Q: The target is a bacterial ester cyclase: MDTTEQTKRVARAFFDACNSHDLDRIMDFFHQDLVHHARLSDYPKDGVAFVYDLTLKAFPDLRWNIVEMVAEDDRVCTLIHYEGTHRGDYLGLVDTGKQVSFYSINIARVRDGRFIEHRGVLDELHLLAQIGALPEPFLAQMS

The starting design is a 66-residue minibinder: SIYELMFERQAEKDPEAREVLEQIKAAYANGESEETISELFQRLVTLLVEKLKEGPAYKAAKEAAQ

How does it sit?

A: Every structure and binding outcome here is predicted from models of the complex, not measured. Binder helices 1 and 3 lie against the target's loop around Leu40 and Tyr43 and its helix carrying Phe50. Helix 1 also reaches target Tyr90, Leu91 and Glu124.

Q: Each step modifies the best design so far, the parent. What does L52F do in helix 3?

A: It is predicted to impair binding. Leucine touches target Phe50, and the larger ring adds Ala49 and Asp53. However, contacts with target Leu91 and Pro44 and a salt bridge to Arg39 disappear, which may offset the gains.

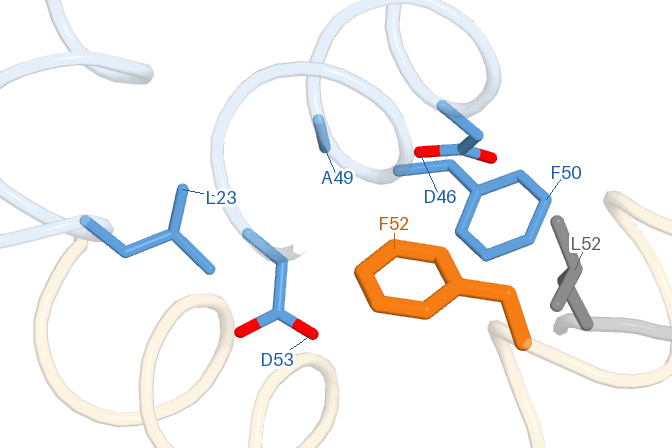
L52F near target Ala49, Phe50 and Asp53, with the old side chain gray, the new one orange and target residues blue. Each close-up shows one of several predicted models, with close polar atoms joined by dashes; the text follows the consensus of the predictions, so the two can differ.

Q: What about Y3M, Q42D and K53D together?

A: The calculation strongly disfavors them, and the binder cannot be placed reliably. In the parent, Tyr3 nestles among target His36, Tyr43, Val48 and Val51, Gln42 hydrogen-bonds to target Asp42's backbone, and Lys53 pairs with target Asp46. Losing the ring and setting acids beside acids could both contribute.

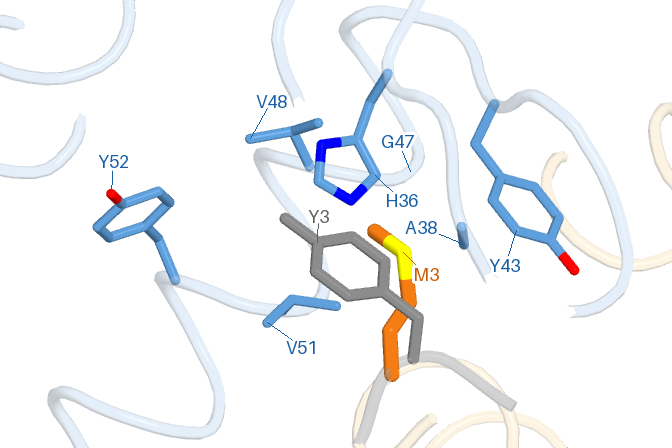
Y3M among target His36, Tyr43, Val48 and Val51.

Q: And L5F, in helix 1?

A: This replacement is expected to hurt. Either side chain rests against target Leu91, so the contacts offer no explanation.

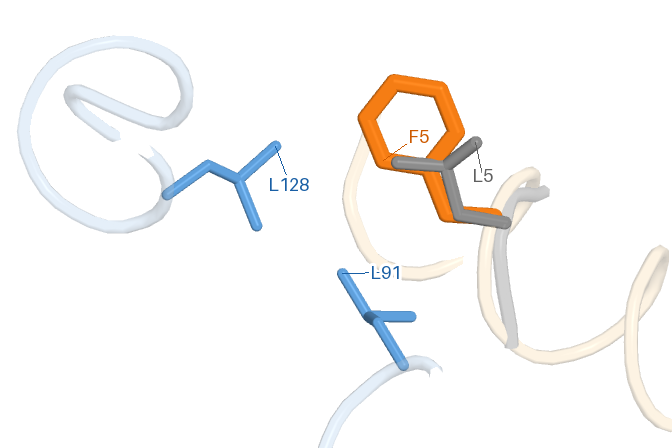
L5F with target Leu91 and Leu128.

Q: How does F41M with L52F fare?

A: The pair is predicted to destabilize the complex. Binder Met41 keeps target Leu40 and adds Ser41 and Leu139, while binder Phe52 again broadens its patch. Losses elsewhere, including binder Glu4's hydrogen bond to target Ser41, may outweigh this extra packing from helix 3.

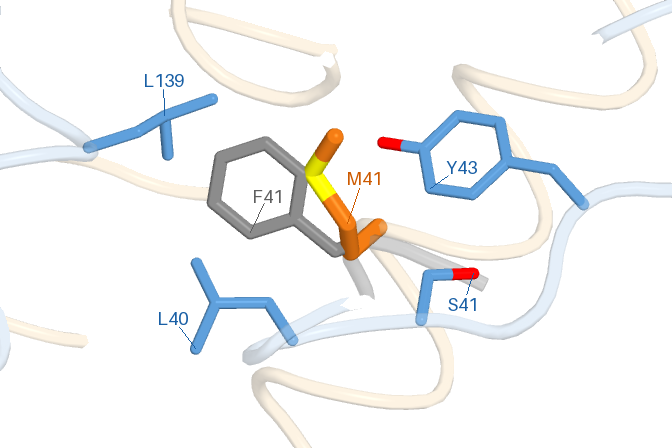
F41M with target Leu40, Ser41 and Leu139.

Q: What comes of S1R, M6F and R9Y?

A: They are predicted to be very damaging, leaving no dependable binding arrangement. The parent's Ser1 only grazes the target, but its Met6 fits against target Val51, Leu54 and Tyr90, and its Arg9 against Leu91. Rigid rings may fit poorly where those flexible chains lie, though no replacement is isolated.

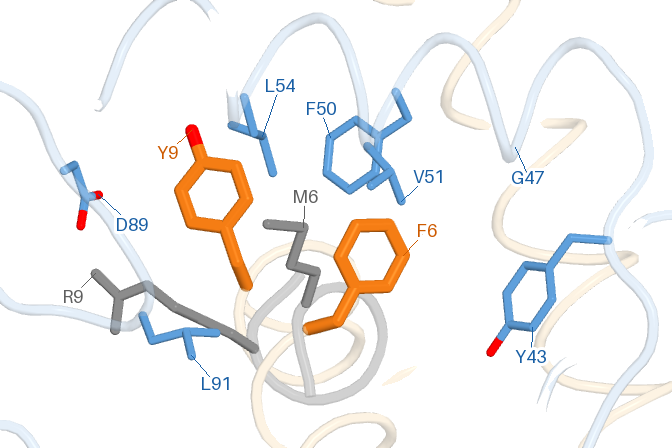
M6F and R9Y overlaid on the parent's pose, near target Val51, Leu54 and Leu91.

Q: And S1N, S38R and Q42L?

A: This step is expected to hurt badly, and the binder's placement becomes uncertain. In the parent's helix 3, Ser38 and Gln42 hydrogen-bond to the target backbone at Leu40 and Asp42, respectively. Leucine's side chain cannot do that, and arginine may be too bulky for serine's place.

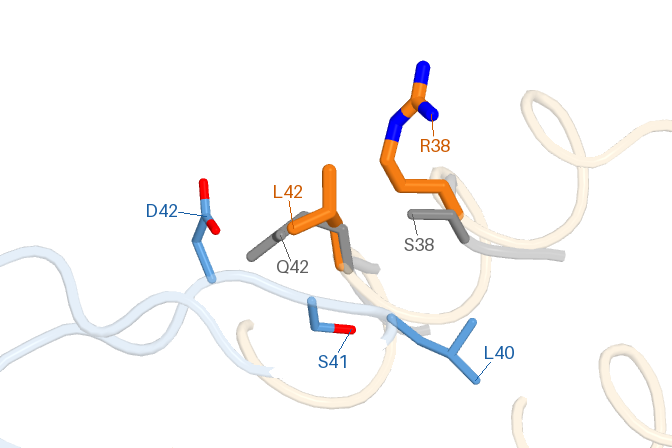
Q42L and S38R overlaid on the parent's pose, beside target Leu40, Ser41 and Asp42.

Q: What happens with F7Y and L52F?

A: They are predicted to improve binding greatly, and this becomes the parent. Binder Tyr7 keeps phenylalanine's packing against target Tyr43, Gly47 and Phe50, adds Val51, and hydrogen-bonds to Gly47's backbone. Binder Phe52 covers target Ala49, Phe50 and Asp53. Since L52F alone is disfavored, F7Y makes the difference here, probably because its hydroxyl anchors an already well-seated ring.

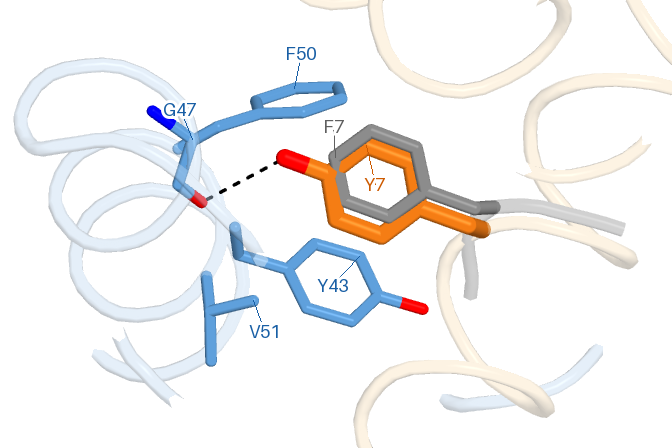
F7Y with target Tyr43, Gly47, Phe50 and Val51.

Q: From that parent, what do K13R, Q42E and L48F do?

A: They are strongly disfavored by the calculation, with no trustworthy pose. The parent's Lys13 pairs with target Asp89, its Gln42 hydrogen-bonds to target Ser41 and Asp42, and its Leu48 skims target Phe50. Repulsion between the new glutamate and target Asp42 is one possible cause.

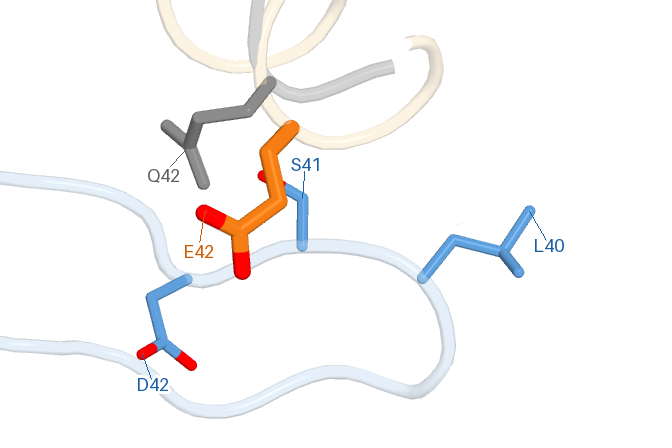
Q42E overlaid on the parent's pose, near target Ser41 and Asp42.

Q: What about S1D, Q10A and V45G?

A: Binding is predicted to be sharply impaired. At the binder's tip, Asp1 gains hydrogen bonds to target Arg39 and Glu124. But binder Ala10 keeps target Phe50 while losing Leu54, and binder Gly45 hardly reaches target Tyr43, which valine covers. Thinner packing and glycine's tendency to loosen helices may be responsible.

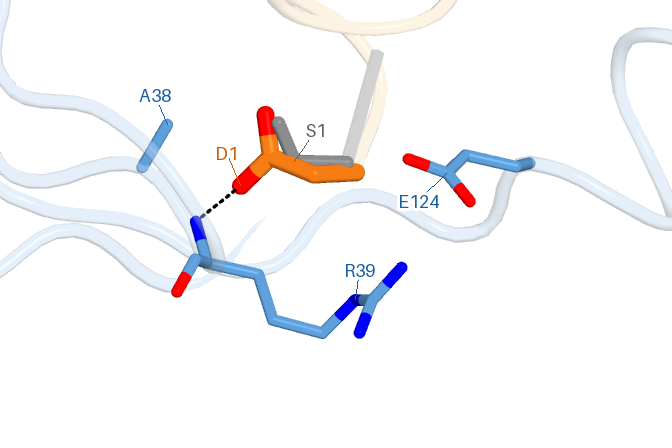
S1D with target Ala38, Arg39 and Glu124.

Q: And A57S, in helix 4?

A: The calculation disfavors it. Alanine only brushes the target, whereas serine hydrogen-bonds to target Lys57, but binder Tyr58 loses contact with target Met27. The new bond may gain little over bonding to water.

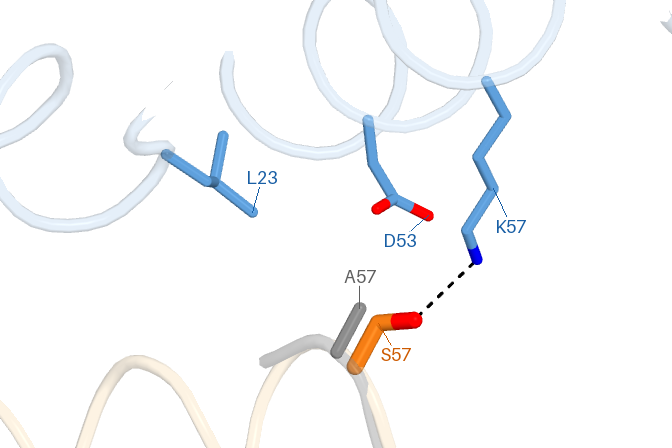
A57S near target Leu23, Asp53 and Lys57.

Q: How do E4H, R9F and K53E fare?

A: They are predicted to destabilize the complex severely, and no clear placement emerges. The parent's Glu4 hydrogen-bonds to target Leu40, Ser41 and Tyr43, while its Arg9 and Lys53 form salt bridges with target Asp89 and Asp46. The replacements remove or reverse each binder charge, so any could matter.

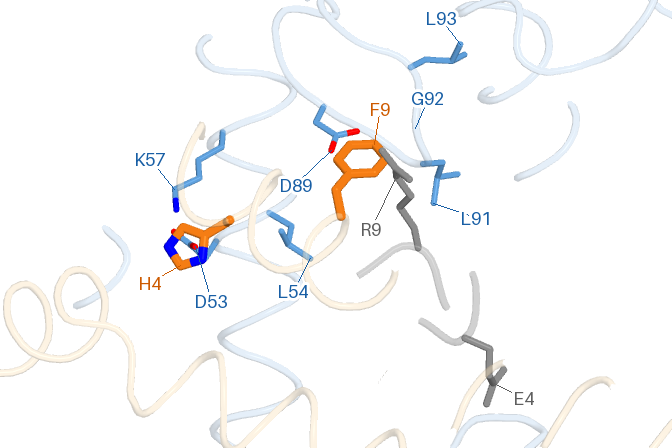
E4H and R9F overlaid on the parent's pose, with target Leu54, Asp89 and Leu91.

Q: What does R43E do in helix 3?

A: It is predicted to be tolerated, with essentially no change, so the parent stays. Neither side chain makes lasting contact with the target, which probably explains the indifference to charge.

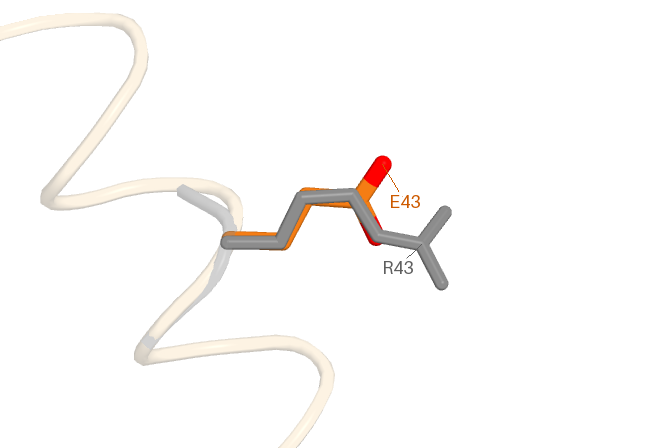
R43E, with no target residue near enough to draw.

Q: And E4F with K13R?

A: That combination is expected to hurt considerably. Binder Arg13 preserves the salt bridge to target Asp89. Binder Phe4 still touches target Leu40 but forfeits the hydrogen bonds to that loop, making it the likelier cause.

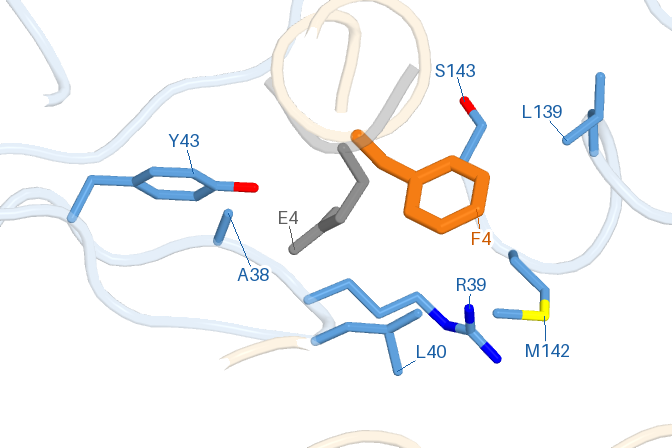
E4F with target Arg39, Leu40 and Tyr43.

Q: What about E4D, Q10E and F41M?

A: The calculation favors them, and all are carried forward. The shorter binder Asp4 loses the bond to target Ser41, keeps those to Leu40 and Tyr43, and also bonds to Tyr43 through its own backbone. Binder Met41 touches target Ser41 as well as Leu40. Binder Glu10 retains packing against target Phe50 and Leu54, despite the like charge of Asp89 nearby. A closer fit to the Leu40 loop may explain the gain, but no single replacement can be credited.

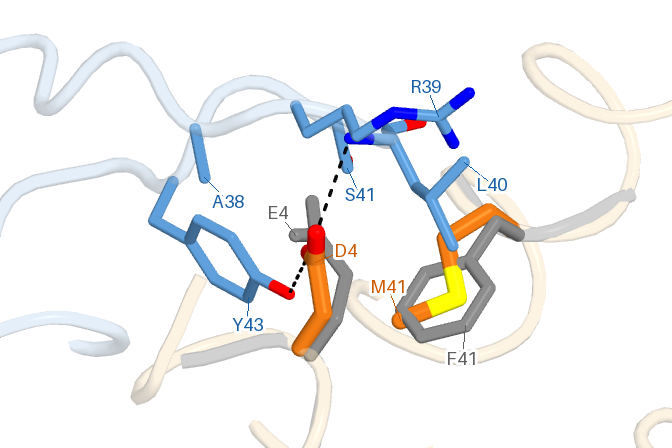
E4D and F41M beside target Leu40, Ser41 and Tyr43.

Q: What does the reversal F52L do?

A: It is predicted to be highly damaging. Leucine keeps target Phe50 but gives up Ala49 and Asp53, and binder Tyr7, Glu10 and Lys13 lose contacts too. Given the earlier L52F results, the ring's value seems to depend on its surroundings, plausibly on binder Tyr7.

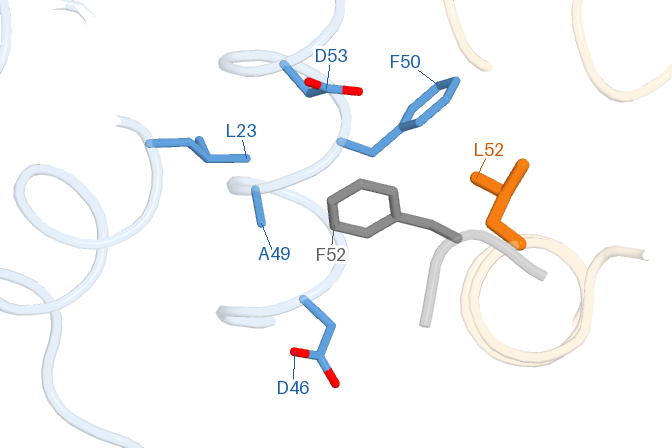
F52L near target Ala49, Phe50 and Asp53.

Q: And E8M, in helix 1?

A: It is expected to help and is kept. Glutamate has no persistent target contact, and methionine just grazes target Leu40. A nonpolar neighbor may suit that leucine, but so faint a contact explains little.

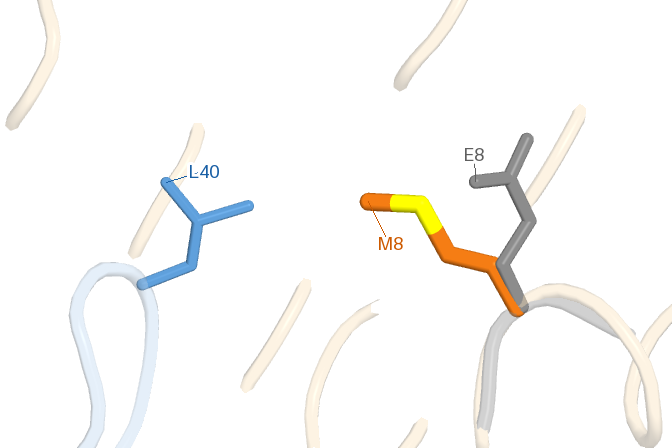
E8M beside target Leu40.

Q: Which design is best overall?

A: The one carrying E4D, F7Y, E8M, Q10E, F41M and L52F: SIYDLMYMREAEKDPEAREVLEQIKAAYANGESEETISELMQRLVTLLVEKFKEGPAYKAAKEAAQ

It is predicted to bind far better than the start, with a confidently modeled interface.

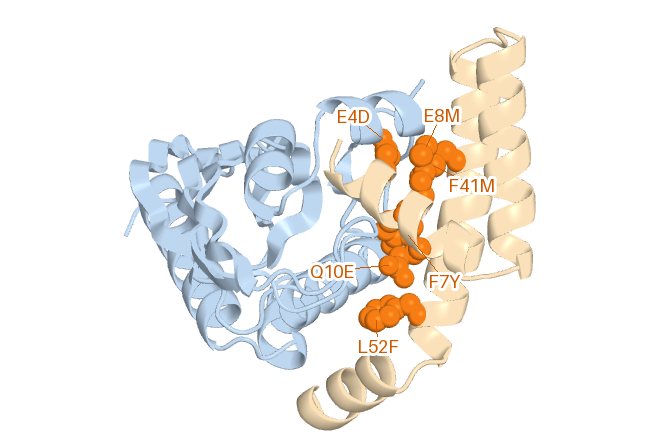
The whole complex, with the target pale blue, the binder pale orange and side chains that differ from the start as orange spheres.

Q: What does this target want from a binder?

A: The predictions favor aromatic packing around target Tyr43 and Phe50, supplied by binder Tyr3 and by Tyr7 together with Phe52. Along the target's Leu40 loop they favor hydrogen-bonding side chains, as in binder Asp4, Ser38 and Gln42. Methionine is favored at binder position 8. Binder Met6, Met41 and Val45 add nonpolar packing, and binder Lys13 and Lys53 meet target Asp89 and Asp46.

The predictions argue against phenylalanine at binder position 5, serine at 57, and Phe52 without Tyr7. Less certainly, because the evidence comes from combined replacements, they discourage rings at 4, 6 and 9, acids at 42 and 53, and trimming the side chains at 10 and 45.